Editing a nanobody against an AsnC/Lrp ligand binding domain

The target is a transcription regulator AsnC/Lrp ligand binding domain-containing protein from candidate phyla bacteria.

Target sequence: MSAFILMKVKPSSADRVLNEAKNIEEIKEVHLVTGIYDIIAVVEVNDLKKLGETVAEKIHCIDGVSSTITCIVVR

Starting nanobody, numbered sequentially along the chain: QVQLAESGGGLVQAGGSLRLSCAASGRTDSLYVEGWFRQAPGKERDFVAGIRVSTGSTYYADSVKGRFTITRDNYKNTLYLQMDSLKPEDTAVYYCKGVEYDGGALEFNAVWGQGTLVTVSS

Folding the sequences together gives this model.
């Protein structure tokens, strides 16, 4: 299953978050974006449990990530 | 909102041990994970250890595996970090972090304590 993870990060942390997110196996793409969010990651995992673990345990282990919203791909 | 308060920092000799505590108050039923981060002088703040509140599943930075143990007392809503075999490079301000869960929106929000200083002398 695929999801977009919309992240708000501290302004000084954007480069760090981009670089560290690339080390997360489940993240296939990560991009700095314009708008009300700062970074969007594309995550591919087998189930909702693994999705929650990836976001809460791996993405939130990166200093500077202040909040995330998970958007699950439906088509 | 959950509020986090660390305690237990201090001065300890290399090879020694110290236990940090982080008391959670407020909306503690929303905590999905809790963890410890540290910031050494002149360095960025880095992950140390984390625990998933509902299962007790733990995970550690490689630099502390086998020396540090994270635990949580779910009755007291208190997170602990047992630090053994301390080294001078473990000197840092240690921060407690919570990740709050909003199940309806799949939203995770970080909340931080104020930090407690640990100094490991040689």
């Amino acid at each position: 299953m695929s999801a977009f993870i919309l992240m708000k990060v501290k302004p000084s942390s954007a480069d760090r978050v981009l670089n560290e997110a690339k080390n997360i196996e489940e993240i296939k793409e990560v991009h700095l974006v314009t708008g009300i969010y700062d970074i969007i990651a594309v995550v591919e995992v087998n189930d909702l449990k693994k999705l929650g673990e990836t976001v809460a345990e791996k993405i939130h282990c990166i200093d500077g990530v202040s909040s995330t919203i998970t958007c699950i791909v439906v088509r | 909102q959950v509020q986090l308060a660390e305690s237990g920092g201090g001065l300890v000799q290399a090879g020694g041990s110290l236990r940090l505590s982080c008391a959670a108050s407020g909306r503690t039923d929303s905590l999905y994970v809790e963890g410890w981060f540290r910031q050494a002088p002149g360095k960025e703040r880095d992950f140390v250890a984390g625990i998933r509140v509902s299962t007790g599943s733990t995970y550690y930075a490689d630099s502390v595996k086998g020396r540090f143990t994270i635990t949580r007392d779910n009755y007291k809503n208190t997170l602990y970090l047992q630090m053994d075999s301390l080294k001078p490079e473990d000197t840092a301000v240690y921060y407690c972090k919570g990740v709050e869960y909003d199940g309806g929106a799949l939203e995770f929000n970080a909340v931080w304590g104020q930090g407690t200083l640990v100094t490991v002398s040689s």

All structures and changes in binding here were computed, not measured.

The first variant carried E107Q, F108Y and N109T in the nanobody's CDR3. E107 lay against the target's I69, and N109 grazed its S66 and S67. F108 packed on the target's V55, A56 and H60 and made a backbone hydrogen bond with its T68. The predicted verdict was a large gain, and all three edits were kept. Q107 and Y108 preserved the old contacts and T109 settled against the target's S67, while the binder's L106 lost touch with the target's I72. Threonine suits an extended backbone and may have steadied the pairing with the target's strand, but no edit could be credited alone.

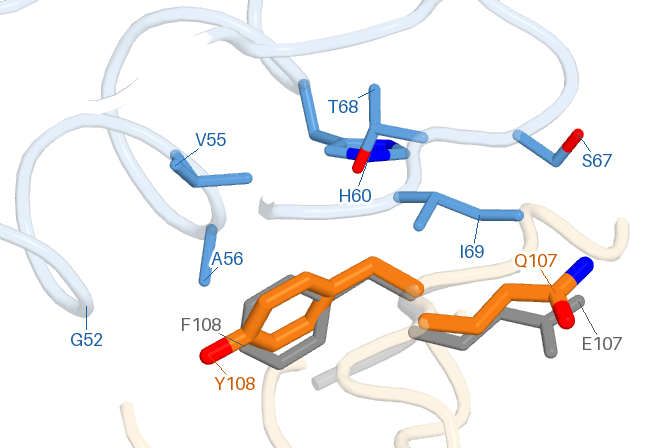
F108Y and E107Q near the target's V55, A56, H60, T68 and I69, with old side chains gray, new ones orange and target residues blue. In every panel, a dashed line is a polar contact in that particular model; a bond that most other predictions lack is treated as absent in the text.

Consider next V99L, at a CDR3 valine that rested on the target's H60. It was predicted to worsen binding greatly and was dropped. Leucine reached the target's A56 as well as H60, and CDR2 gained backbone hydrogen bonds to the target's E57. However, the binder's Y32 came off the target's A56, and its R45 lost a hydrogen bond to the target's R16. In this setting, the longer side chain may have nudged the whole nanobody out of position.

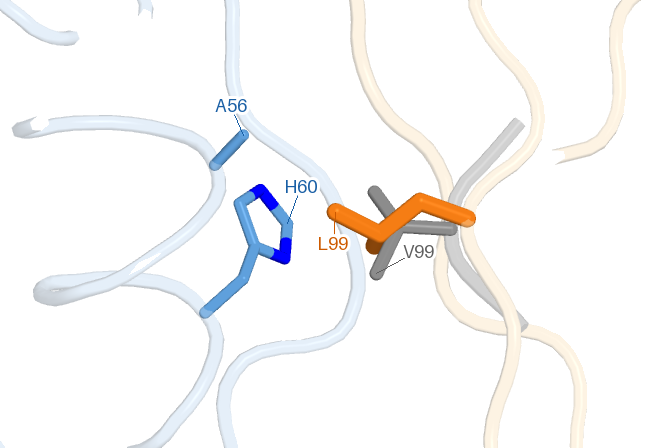
V99L beside the target's A56 and H60.

G104A changed a CDR3 glycine that had no steady contact with the target. Its predicted affinity came out ahead of the best design so far, and the edit was carried forward. Alanine made no steady contact either, so the interface did not explain the gain. It allows fewer backbone shapes than glycine and may have stiffened the loop.

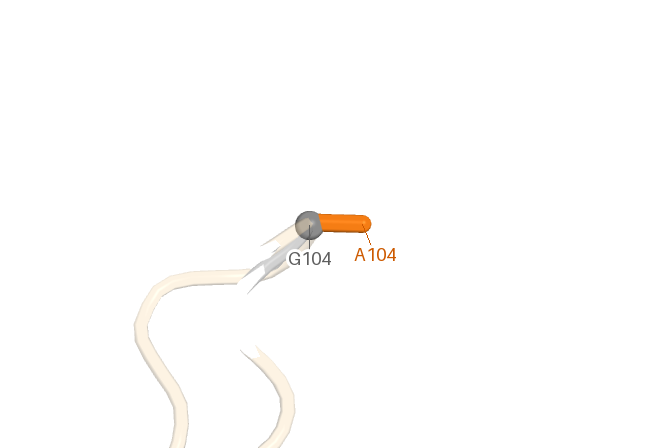
G104A, with no target residue close enough to be drawn.

A110M replaced a CDR3 alanine that sat against the target's S66 and shared a backbone hydrogen bond with it. When methionine was introduced, the predicted complex was much weaker, and alanine stayed. The variant could not be placed on the target with confidence. Paired backbones lie close together, and there may have been little room here for a long side chain.

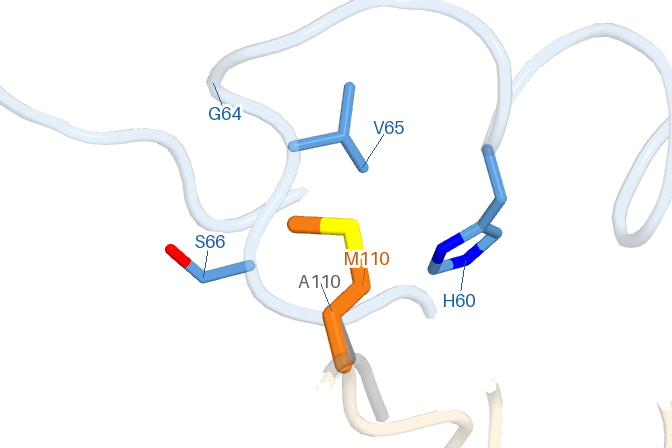
A110M overlaid on the earlier design's pose, near the target's H60, V65 and S66.

R52Y, K97M and L106T came together. In CDR2, R52 formed salt bridges with the target's E53 and E57. In CDR3, K97 hydrogen-bonded to the backbone of the target's H60, and L106 packed on the target's T70 and paired with its backbone. With these edits in place, the target was predicted to be engaged far worse than by the best design so far, and none was kept. T106 added a hydrogen bond to the target's T70, but Y52 managed only a hydrogen bond to its E57, and M97 merely brushed its H60. Framework bonds to the target's R16 were also lost. Removing two positive charges plausibly cost more than threonine returned.

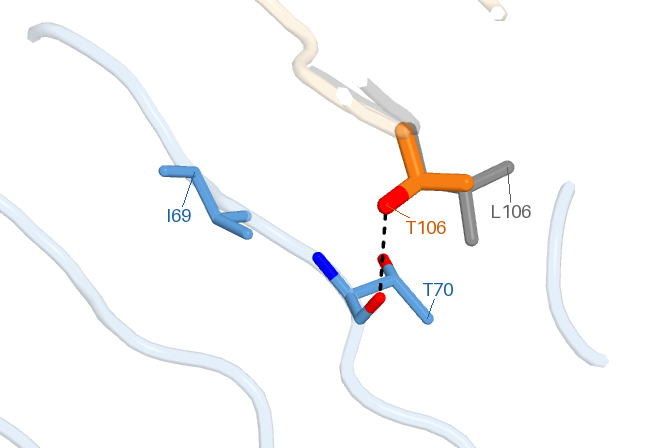
L106T beside the target's I69 and T70.

Another variant combined R52N, Y59L and T109I. Beside the salt bridges of R52, the CDR2 residue Y59 lay on the target's E57 and C61, while T109 now only skimmed the target's H60, S66 and S67. The computed verdict was a large loss, and the set was discarded. N52 hydrogen-bonded to the target's E57, L59 hardly reached the surface the tyrosine had covered, and I109 stayed peripheral. Giving up both a charge and a broad ring probably loosened the hold on the target's helix.

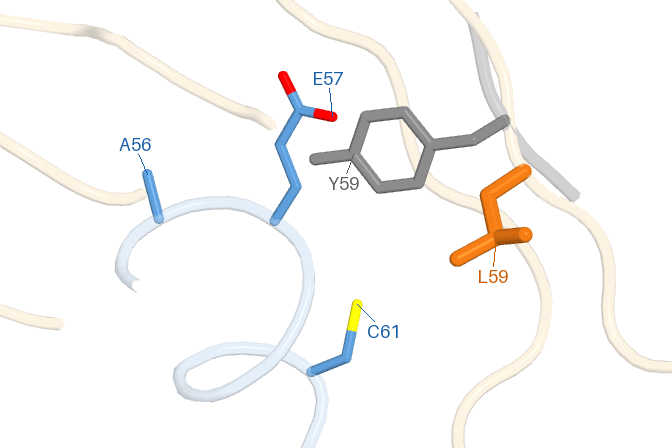
Y59L near the target's A56, E57 and C61.

Consider V99T, L106I and Y108D, all in CDR3. V99 touched the target's H60, L106 its T70, and Y108 its V55, A56, H60 and T68. The combination was predicted to worsen binding sharply and was set aside. No reliable pose emerged. A short, charged aspartate seemed a poor substitute for a ring on a partly hydrophobic patch, though the other edits could have contributed.

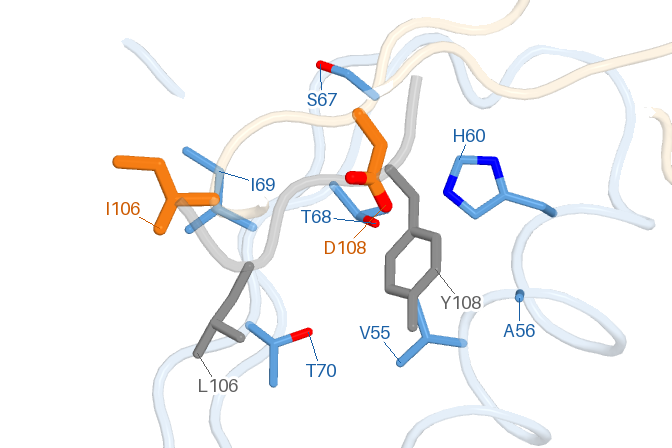
Y108D and L106I overlaid on the earlier design's pose, near the target's V55, A56, H60, T68 and T70.

K97Q, Q107F and Y108R altered the lysine bonded to the target's H60 backbone, the glutamine on its I69 and the tyrosine against its helix. The predicted affinity came out far behind the best design so far, which stood unchanged. The binding arrangement was too uncertain to read contacts from. Arginine is large but flexible and charged, so bulk alone may not have been enough to replace the ring.

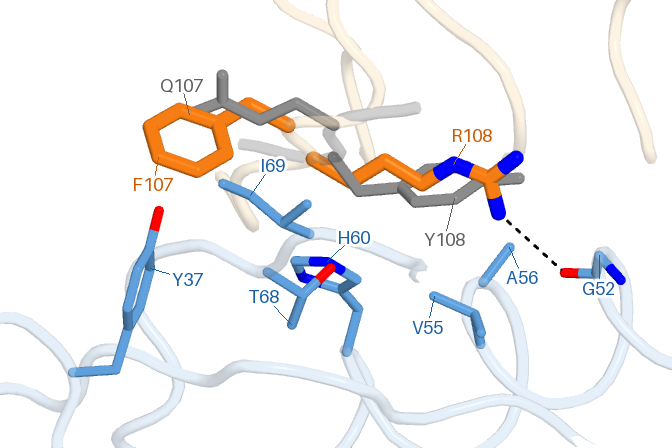
Y108R and Q107F near the target's V55, A56, H60, T68 and I69.

Y59N changed only the CDR2 tyrosine that covered the target's E57 and C61. When it was introduced, the modelled complex was much weaker, so tyrosine was retained. Asparagine made no steady contact with the target. As with leucine earlier, the shorter side chain apparently could not span the gap to the helix.

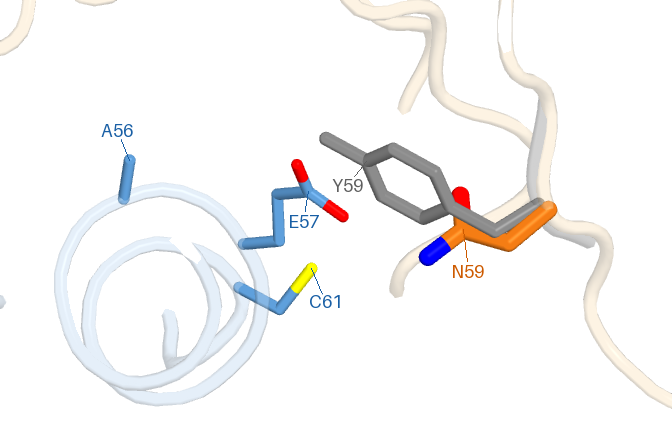
Y59N near the target's A56, E57 and C61.

Y108H swapped the ring lying on the target's V55, A56 and H60 for a smaller one. With histidine in place, predicted engagement of the target was worse than for the best design so far, and the edit was not kept. H108 held on to the target's V55 and H60 and the backbone bond to its T68, but lost A56. The smaller, more polar ring probably covered the patch less well.

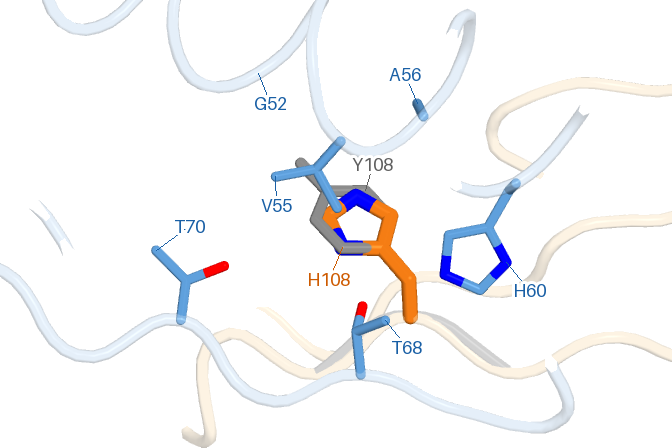
Y108H near the target's V55, A56, H60 and T68.

K97T, L106N and Y108T put small polar residues at the CDR3 positions that met the target's H60 backbone, its T70 and its V55, A56 and H60 patch, respectively. The predicted verdict was a heavy loss, and all three were dropped. The nanobody found no dependable placement. The edits likely removed both the lysine's reach and much of the loop's hydrophobic packing, though their shares could not be separated.

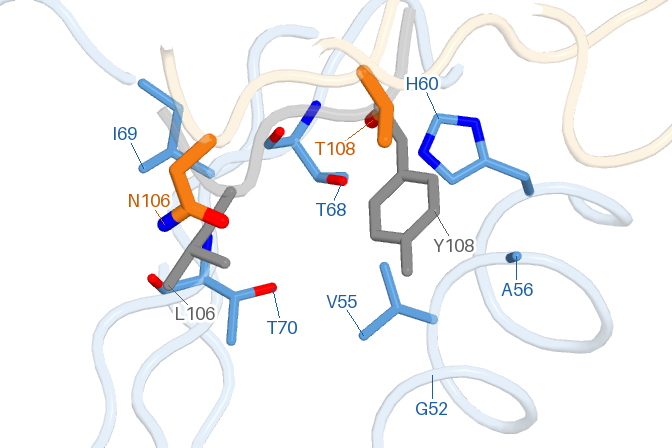
Y108T and L106N overlaid on the earlier design's pose, near the target's V55, A56, H60, T68 and T70.

Now consider V33T, V99L and G103A. V33 in CDR1 packed on the target's A56, V99 rested on its H60, and G103 in CDR3 had no steady contact. Together the edits were predicted to improve binding, and this became the best design so far. L99 again reached the target's A56 and H60, while T33 only grazed its A56 and E57, and A103 remained out of contact. The binder's R52 lost its salt bridge to the target's E53 but kept the one to E57. Unlike with V99L alone, the Y32 and R45 contacts survived. Perhaps the looser contact at position 33 accommodated the leucine, but the loop alanines, including the earlier G104A, could also have mattered.

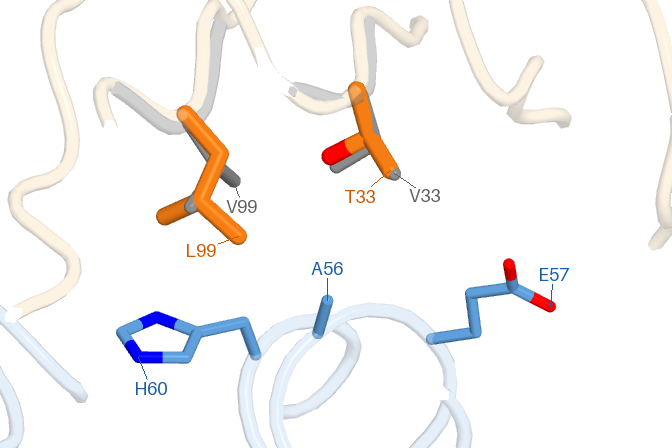
V99L and V33T near the target's A56, E57 and H60.

The next edits were Y32K, Y59H and T109I. The CDR1 residue Y32 lay on the target's A56, Y59 on its E57 and C61, and T109 at the fringe of its S66 and S67. The computed affinity came out well behind the best design so far, and none was adopted. K32 made no steady contact, H59 reached only the target's E57, and I109 added nothing. The binder's L106 also stopped packing on the target's T70. Losing two tyrosines from the helix face was a likely cause.

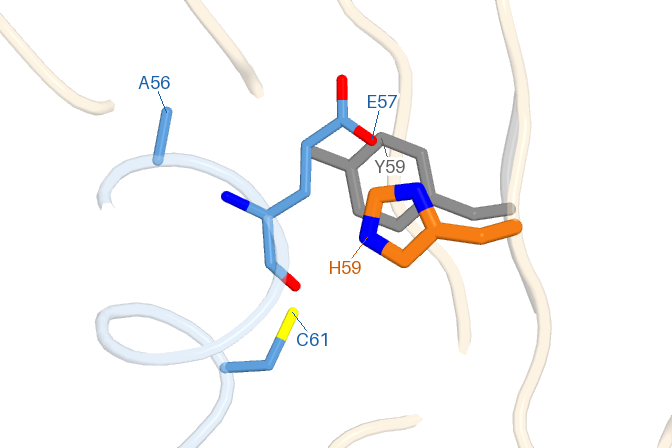
Y59H near the target's A56, E57 and C61.

L99F, L106F and Y108N rearranged the bulk in CDR3, where L99 touched the target's A56 and H60, L106 its T70, and Y108 its V55, A56, H60 and T68. When they were introduced, the predicted complex was far weaker, and they were discarded. F99 lay on the target's H60 and V65, F106 lost the backbone bond to its T70, and N108 no longer covered its V55 or A56. CDR1 gained contacts with the target's H60, but the binder's R52 lost its salt bridge to the target's E57. Rings at other positions apparently did not make up for the one removed.

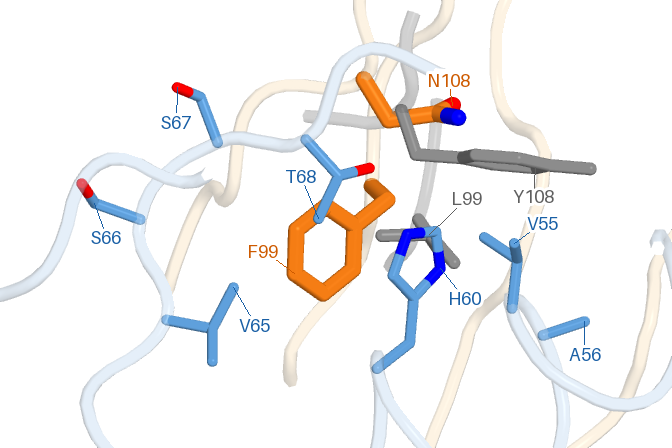
Y108N and L99F near the target's V55, A56, H60, V65 and T68.

L99Y enlarged just the leucine that sat on the target's A56 and H60. With tyrosine there, the target was predicted to be engaged much worse than by the best design so far, so leucine stayed. The modelling gave no trustworthy pose. Together with the phenylalanine variant, this suggested that an aromatic ring was too bulky for the space.

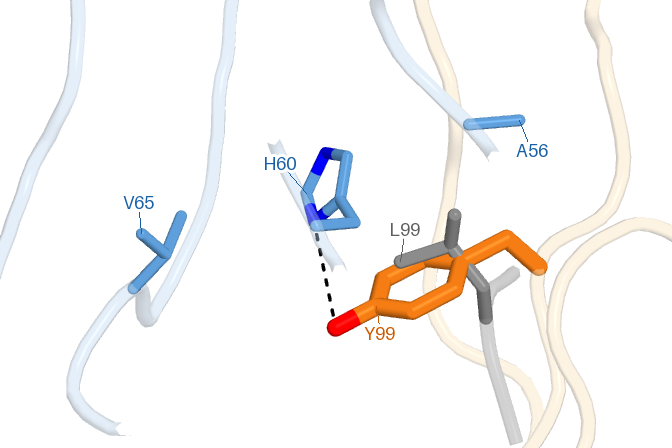
L99Y near the target's A56, H60 and V65.

R52K, Y108S and A110L changed the arginine paired with the target's E57, the tyrosine on its V55, A56 and H60, and the alanine backbone-bonded to its S66. The predicted verdict was a large loss, and the edits were left behind. The complex had no well-defined arrangement. Lysine preserved the charge, but serine removed the ring and leucine added bulk where methionine had fared badly, so little could be concluded about lysine itself.

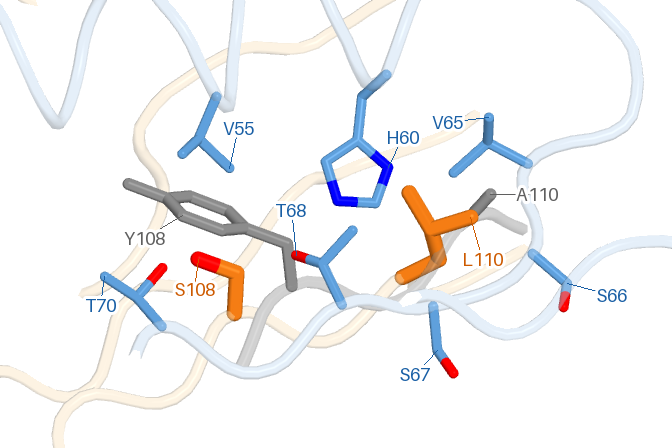
Y108S and A110L near the target's V55, H60, S66 and T68.

Consider also L99Y, Q107F and A110E, at CDR3 positions that met the target's A56 and H60, its I69 and its S66, respectively. They were predicted to worsen binding greatly and were not kept. Again the nanobody's position was uncertain. L99Y had done similar harm alone, so the result said little about the other two edits.

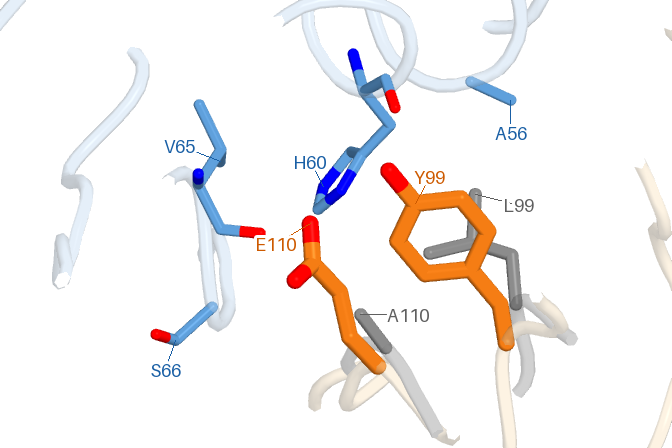
L99Y and A110E overlaid on the earlier design's pose, near the target's A56, H60, V65 and S66.

The best design overall carried V33T, V99L, G103A, G104A, E107Q, F108Y and N109T. It was predicted to bind far better than the starting nanobody, with a confidently modelled interface.

Final sequence: QVQLAESGGGLVQAGGSLRLSCAASGRTDSLYTEGWFRQAPGKERDFVAGIRVSTGSTYYADSVKGRFTITRDNYKNTLYLQMDSLKPEDTAVYYCKGLEYDAAALQYTAVWGQGTLVTVSS

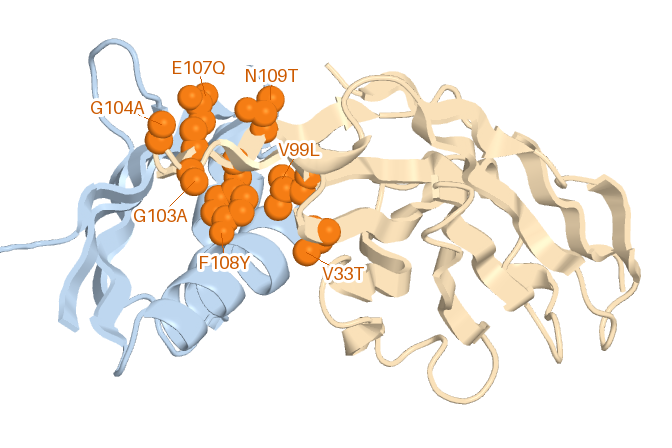
The whole final complex, with the target pale blue, the binder pale orange and side chains that differ from the start as orange spheres.

For this target, the predictions favored a CDR3 that paired its backbone with the target's strand, through binder positions 106, 108 and 110 opposite T70, T68 and S66. They preferred a large aromatic ring at 108 over the target's V55, A56 and H60, a small residue at 110, and alanine over glycine at 104. The binder's L106, Q107 and T109 lined the strand, although their individual roles were not isolated. Position 99 suited a modest aliphatic side chain, with leucine favored only alongside other edits.

Along the target's helix, the predictions favored tyrosine at binder position 59 over E57 and C61. The best design also retained Y32 on the target's A56, R52 paired with its E57, and K97 bonded to its H60 backbone, all of which were only ever replaced in groups. The framework was never edited, but F37 and F47 covered the target's C61, E44 and D46 paired with its R16, and R45 paired with its D63. The changes to avoid, by these predictions, were smaller or charged replacements for the ring at 108, shorter side chains at 59, aromatics at 99 and bulk at 110.